# Mutating an antibody Fv against a Moraxella bovoculi MORN repeat protein

The target is a MORN repeat-containing protein from Moraxella bovoculi.

Target sequence: MLAGAVHAKELPERFNELIRTDEGCYLNNSFPKPKETASWTGGCVDGWADGFGVMRWHSDGVLTETYVGEYKKGRINGVGQYTW

Starting Fv, numbered sequentially along each chain: VH: EVQLQQSGPELVQPGASVKISCKTSGYTITYLAIHWVKQSHGKSLEWIGGIKSGTDETSYKQSFKDKATLTVDKSSSTAYMELNSLTSEDSAVYYCATTNLYYWGQGTLVTVSA VL: DILLTQSPAILSVSPGERVSFSCRASQSIIIKLHWFQQRINGSPRLLIEYVSLQASGIPSRFSGSGSGTDFTLTINSVESEDIADYYCQQVSSDSSTFGSGTKLEIK

The predicted pose of the binder on its target:
């Protein structure tokens, strides 16, 4: 079930789709899917997803992935966990 | 609306294998993970493992690594679990479920007879 | 393995009463806990994700709380359709585990 822990490592910057969560925060989506939406339970700082929370992605209304952990300036940060 | 339809009940002999199917509809299986869960009579749920349908990446609970094999046929939108070397301890209802166990199949009863 | 202890094994309440289900983890799982309902002869149904996030289509009378090791599912006003077994699940480790369940009976 669980995909295991994911460390926010120094990754090369990539072209990502900018997504506004249902709550109105922005994030950089590294792996876009068709008709994708996101919901975020954490904070929103300067318009960006920030702090600890649960990010859930839906594609055409169907849940595809969840992340539990930190975001900073709309990107994953620190140690977190993807579930699928 | 995602729906999961499982194959029917199985009555099998000890030592045999069984292959249970889980057909998806209402959404492409490509973006789904399919998980399998065991429930023995009168007992709680046990996660067996999961497969990411788009990549065929698998993850198994340690105790099921030598018991279960998970596959997906994307062309038929069907996930499979094969259980080998069956014993009476494998008698249970087996469920398939989607990403993070959000949608569930109806269950497949497997009975291993003496 | 992370052990989830559910108590009590059976809850018996009258319609309209508030009921709470307890789930305790053998080590901290932060907020990585889910709740499921299973009616007799039915498949499990996800109620609550990550302690307090309602799954789609779940009635508002279901809520969850807690963190760390001590978690609670609450039904504000029990209805007859809520007769079921209830399970907690941890998703903190690579190998998820479920509690042994609590049966809800309606008087």
């Amino acid at each position: 079930m669980l995909a295991g822990a994911v460390h926010a490592k120094e990754l090369p910057e990539r072209f990502n789709e900018l997504i506004r969560t249902d709550e109105g925060c922005y994030l950089n989506n590294s792996f876009p899917k068709p008709k994708e939406t996101a919901s975020w339970t954490g904070g929103c700082v300067d318009g960006w997803a920030d702090g600890f929370g649960v990010m859930r992605w839906h594609s055409d209304g169907v849940l595809t992935e969840t992340y539990v952990g930190e975001y900073k300036k709309g990107r994953i940060n620190g140690v977190g966990q993807y579930t699928w | 609306e995602v729906q999961l339809q499982q194959s029917g009940p199985e009555l099998v002999q000890p030592g045999a294998s069984v292959k249970i199917s889980c057909k998806t509809s209402g959404y492409t299986i490509t973006y789904l993970a399919i998980h399998w869960v065991k429930q023995s009579h009168g007992k709680s749920l046990e996660w067996i493992g999961g497969i990411k349908s788009g990549t065929d990446e698998t993850s198994y609970k340690q105790s099921f690594k030598d018991k279960a094999t998970l596959t997906v046929d994307k062309s038929s939108s069907t996930a499979y679990m094969e259980l080998n070397s069956l014993t009476s301890e494998d008698s249970a209802v087996y469920y398939c479920a989607t990403t993070n166990l959000y949608y569930w199949g109806q269950g497949t009863l497997v009975t291993v007879s003496a | 393995d992370i052990l989830l202890t559910q108590s009590p094994a059976i809850l018996s309440v009258s319609p309209g009463e508030r009921v709470s289900f307890s789930c305790r983890a053998s080590q901290s799982i932060i907020i990585k806990l889910h709740w499921f309902q299973q009616r007799i002869n039915g498949s499990p149904r996800l109620l609550i994700e990550y302690v307090s996030l309602q799954a789609s289509g779940i009635p508002s009378r279901f809520s969850g709380s807690g963190s760390g090791t001590d978690f609670t599912l609450t039904i504000n006003s029990v209805e007859s359709e809520d007769i079921a077994d209830y399970y907690c699940q941890q998703v903190s480790s690579d190998s998820s585990t479920f509690g042994s369940g609590t049966k809800l009976e309606i008087k």

Nothing here was tested at the bench, so all structures and effects on binding are computed predictions.

## Step 1: heavy-chain Y102->E, light-chain K32->F/Y50->F

The calculation favored heavy-chain Y102->E with light-chain K32->F/Y50->F over the starting design, and this became the baseline. In CDR-H3, Y102 had simply rested against target L63. Glutamate kept that contact and added a hydrogen bond to the L63 backbone.

In CDR-L1, F32 gave up lysine's hydrogen bond to target Q81 but lay against both Q81 and V68. In CDR-L2, F50 lost the hydrogen bond to target T83 while covering V54, T66, V68 and T83. Phenylalanine plausibly suited these valine- and threonine-rich strands, though this step alone could not apportion credit among the mutations.

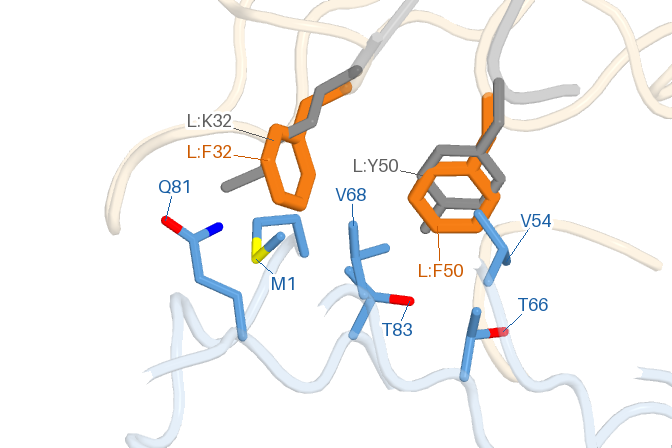
Light-chain Y50->F and K32->F, with old side chains gray, new ones orange, and target residues including V54, T66, V68, Q81 and T83 blue. These views use one predicted model apiece and draw its polar contacts as dashes; some don't hold up in repeat predictions, and the text doesn't count them.

## Step 2: light-chain V91->L

Light-chain V91->L scored level with the baseline and was not kept. This CDR-L3 valine touched target M1, and the longer leucine reached T83 as well. The extra hydrophobic contact apparently added little.

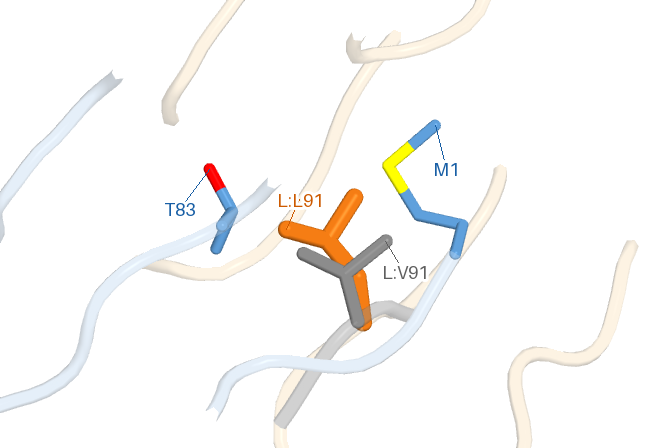
Light-chain V91->L with target M1 and T83.

## Step 3: heavy-chain G54->Y

Heavy-chain G54->Y was predicted to stabilize the complex and joined the baseline. The CDR-H2 glycine had made no lasting contact with the target, whereas tyrosine settled against target F31. Placing a ring beside another aromatic residue probably buried surface that glycine had left uncovered.

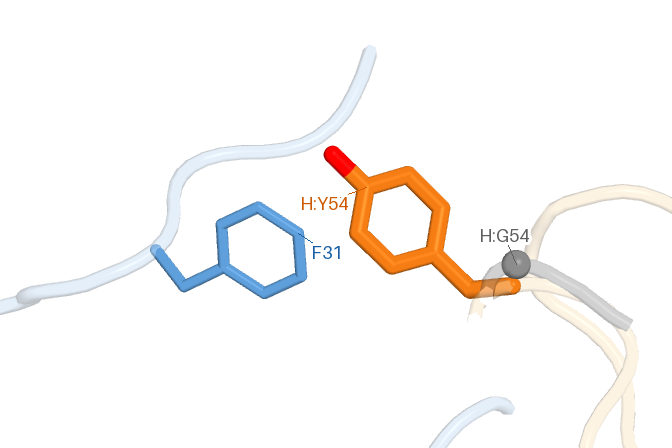
Heavy-chain G54->Y with target F31.

## Step 4: heavy-chain Y27->T/Y103->D, light-chain L53->Y

Heavy-chain Y27->T/Y103->D with light-chain L53->Y scored below the baseline, so the set was dropped. Y27 in CDR-H1 had hydrogen-bonded to target S59 and spread across D60, V62 and T64, but the short threonine reached only V62. In CDR-H3, aspartate lost the faint contact Y103 had with target G61 and V62. In CDR-L2, L53 had touched target T41, V54 and R56, of which tyrosine retained only T41.

Neighbors shifted too, and heavy-chain E102 lost its hydrogen bond to target L63. With coverage shrinking at every mutated site, no single mutation could be blamed.

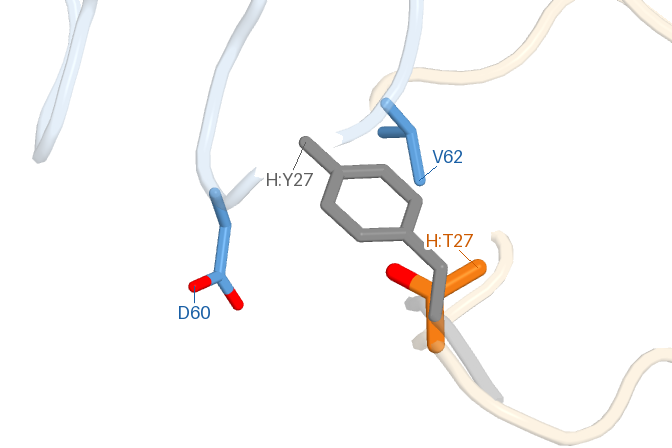
Heavy-chain Y27->T with target D60 and V62, the old binder overlaid on the new pose.

## Step 5: heavy-chain E102->Y

The predicted effect of heavy-chain E102->Y was strongly negative, and glutamate stayed. The restored tyrosine still touched target L63 but made no hydrogen bond to its backbone, and heavy-chain T99 lost contact with L63 too. Contacts gained elsewhere did not compensate.

This reversion isolated one mutation from step 1 and showed that E102 mattered in its own right. A carboxylate is a good acceptor for an exposed backbone NH on a strand, which is a likely explanation.

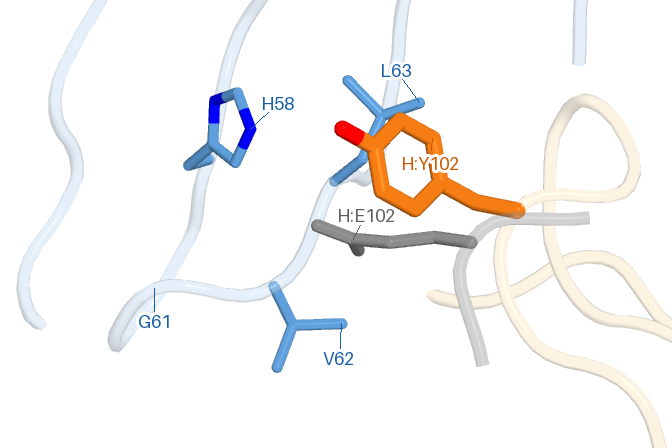
Heavy-chain E102->Y with target H58, G61, V62 and L63.

## Step 6: heavy-chain G50->Y

The calculation disfavored heavy-chain G50->Y, and it was discarded. Glycine and tyrosine at this CDR-H2 position both only grazed target W84, while heavy-chain S59 lost its contact with that tryptophan. The added bulk may have disturbed the residues around W84 without offering a useful contact of its own.

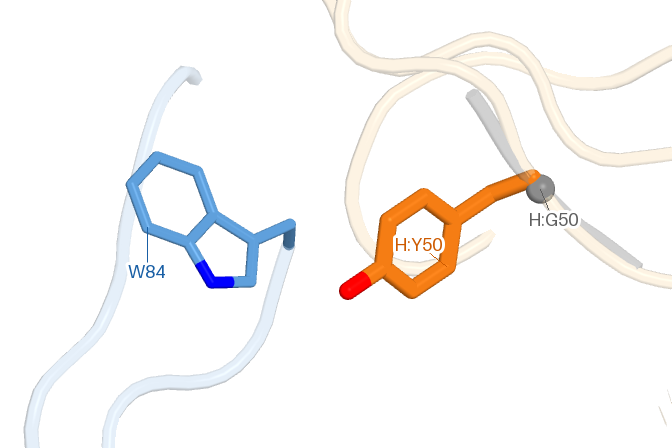
Heavy-chain G50->Y with target W84, the old binder superposed on the new pose.

## Step 7: heavy-chain Y31->H

With heavy-chain Y31->H, the design was predicted to bind worse, so the baseline stood. The CDR-H1 tyrosine had lain against K33 and P34 in a target loop, and histidine held on to K33 alone. Aromatic rings stack well on proline, and the smaller, more polar imidazole was presumably a poor substitute.

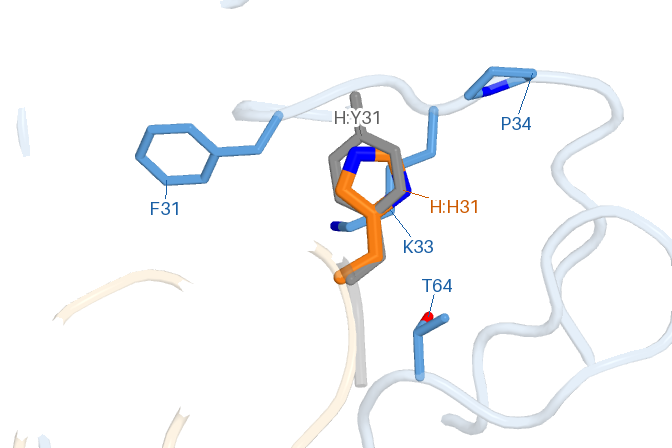
Heavy-chain Y31->H with target F31, K33, P34 and T64.

## Step 8: light-chain S93->A

Light-chain S93->A left predicted binding essentially unchanged and was not adopted. The CDR-L3 serine had no persistent target contact, and alanine merely brushed target M1 and A3. Little seemed to depend on a hydroxyl this far out.

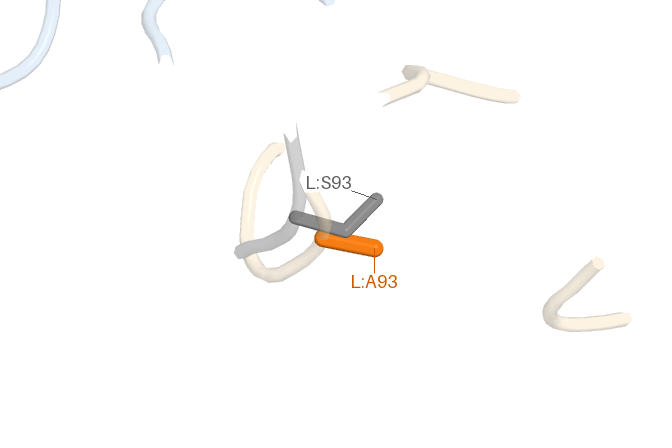
Light-chain S93->A, with the old binder overlaid on the new pose and no target residue near enough to draw.

## Step 9: heavy-chain S59->I

Heavy-chain S59->I was neither favored nor disfavored by the calculation, and serine remained. Both CDR-H2 residues touched target W84, and isoleucine also reached target L2. As in step 2, a larger aliphatic side chain picked up contact without a predicted benefit.

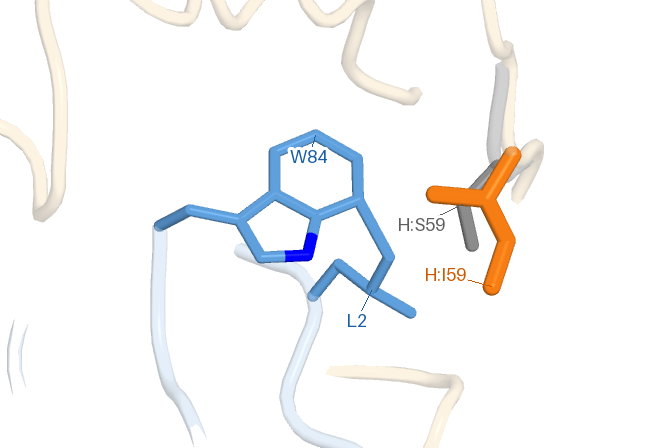
Heavy-chain S59->I with target L2 and W84, the old binder superposed on the new pose.

## Step 10: heavy-chain I51->V

The predicted effect of heavy-chain I51->V was neutral, leaving the baseline as it was. Either CDR-H2 side chain only skimmed target W84, so removing a carbon probably cost little. Hydrogen bonds appeared elsewhere, between the backbones of heavy-chain N100 and target W84 and from the light-chain Q54 backbone to target R56, without moving the result.

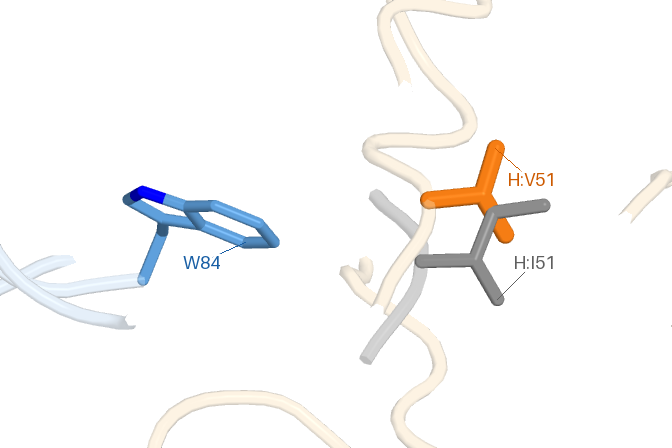
Heavy-chain I51->V with target W84.

## Step 11: heavy-chain L32->N

Heavy-chain L32->N was predicted to destabilize the complex and was set aside. The CDR-H1 leucine had only light contact with target V62 and L63, and asparagine formed a hydrogen bond to the L63 backbone. However, heavy-chain Y27 lost its hold on target S59, and heavy-chain V2 came away from target V62. Leucine may have been helping to position those neighbors.

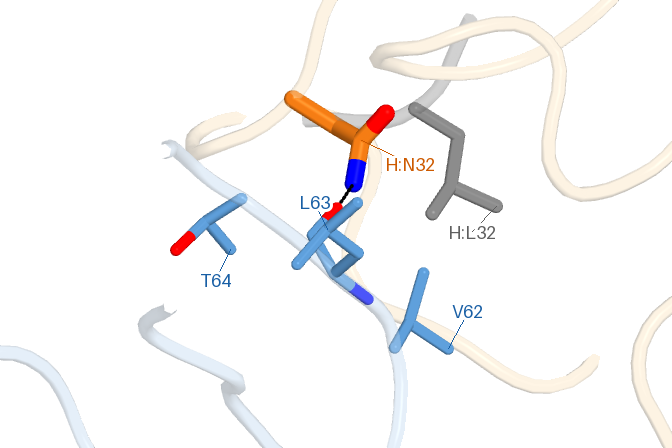
Heavy-chain L32->N with target V62, L63 and T64.

## Step 12: heavy-chain T99->N

Heavy-chain T99->N scored below the baseline and was not retained. The CDR-H3 threonine had nestled among target L63, T64 and W84. Asparagine hydrogen-bonded to the T64 backbone but let go of L63, while heavy-chain Y27 lost contact with T64. Threonine's compact, partly nonpolar shape seemed to be worth more than the new polar bond.

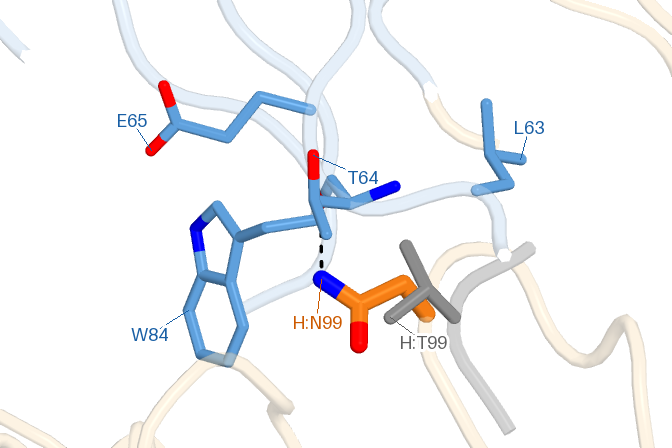
Heavy-chain T99->N with target L63, T64, E65 and W84.

## Step 13: heavy-chain Y31->R

The calculation strongly disfavored heavy-chain Y31->R, so tyrosine stayed. Arginine hydrogen-bonded to target S59 but abandoned both K33 and P34, possibly in part because its charge was unwelcome near the lysine. Histidine had kept part of this contact and suffered less, which suggests that covering the loop is what counts here.

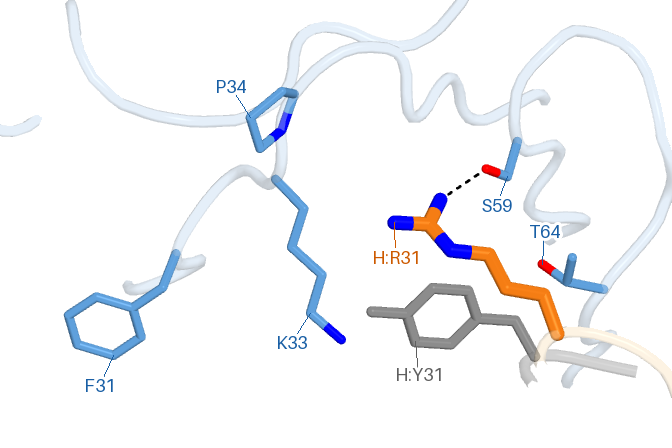
Heavy-chain Y31->R with target F31, K33, P34, S59 and T64.

## Step 14: heavy-chain K52->W

Heavy-chain K52->W was predicted to bind worse than the baseline and was dropped. The CDR-H2 lysine had lain against target W84, whereas the new tryptophan made only glancing contact with target F31 and W84. Heavy-chain N100 also lost its hydrogen bond to the W84 backbone. A flexible chain probably fitted this spot better than a rigid indole.

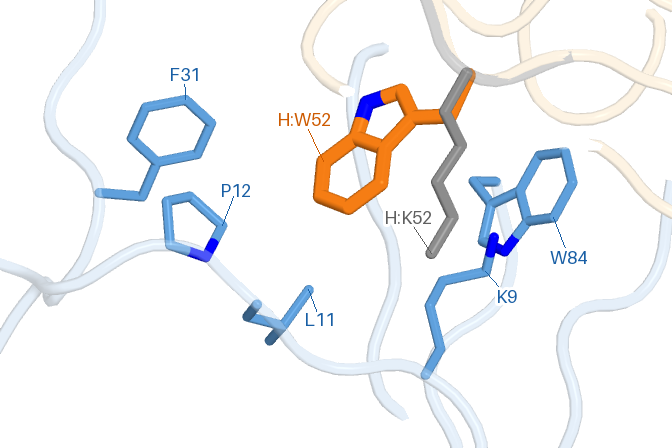
Heavy-chain K52->W with target K9, L11, P12, F31 and W84, the old binder overlaid on the new pose.

## Step 15: light-chain Q54->Y

Light-chain Q54->Y scored above the baseline and was carried forward. The CDR-L2 glutamine had only grazed target R56, and with tyrosine the backbone at this position hydrogen-bonded to it. The ring made no evident target contact, and the same bond had appeared in step 10 without benefit, so the contacts do not fully explain the gain.

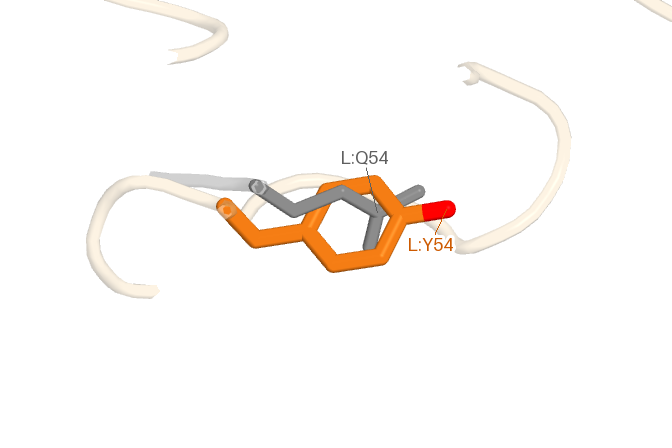
Light-chain Q54->Y, with no target residue close enough to be drawn.

## The resulting design and what the target wants

The best design carried heavy-chain G54->Y/Y102->E and light-chain K32->F/Y50->F/Q54->Y. It was predicted to bind far better than the starting Fv, with a confidently modelled interface.

Final sequence: VH: EVQLQQSGPELVQPGASVKISCKTSGYTITYLAIHWVKQSHGKSLEWIGGIKSYTDETSYKQSFKDKATLTVDKSSSTAYMELNSLTSEDSAVYYCATTNLEYWGQGTLVTVSA VL: DILLTQSPAILSVSPGERVSFSCRASQSIIIFLHWFQQRINGSPRLLIEFVSLYASGIPSRFSGSGSGTDFTLTINSVESEDIADYYCQQVSSDSSTFGSGTKLEIK

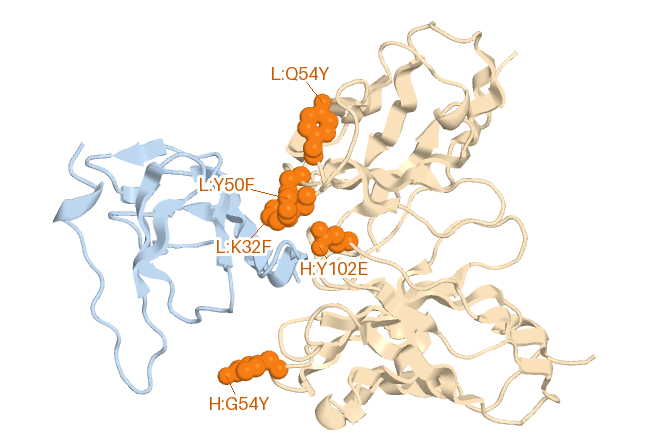
The final complex, with the target pale blue, the binder pale orange, and side chains that differ from the start as orange spheres.

On the heavy chain, the predictions most clearly favor glutamate at 102 to engage the backbone of target L63, and tyrosine at 31 to cover target K33 and P34. Compact T99 and the hydrophobic L32 were each preferred to asparagine. Y27 spanned target S59 to T64, although it was never mutated alone. Heavy-chain A33, H35, K52, S59, T99 and N100 surrounded target W84, with N100 also hydrogen-bonding to target T66 and T83. Tyrosine was favored at heavy-chain 54, probably for reaching target F31, though that contact was not evident in the final model.

On the light chain, the favored design placed F32 and F50, only ever introduced together, over the target strands around V68 and T83. L53 covered target T41, V54 and R56, while framework E49 formed a salt bridge with R56. Tyrosine was preferred at light-chain 54 for uncertain reasons.

The predictions argue against bulky aromatics at heavy-chain 50 and 52 beside target W84, and against trading established packing for a new hydrogen bond, as at heavy-chain 31, 32 and 99. Small aliphatic changes at heavy-chain 51 and 59 or light-chain 91 and 93 were tolerated but brought no predicted gain.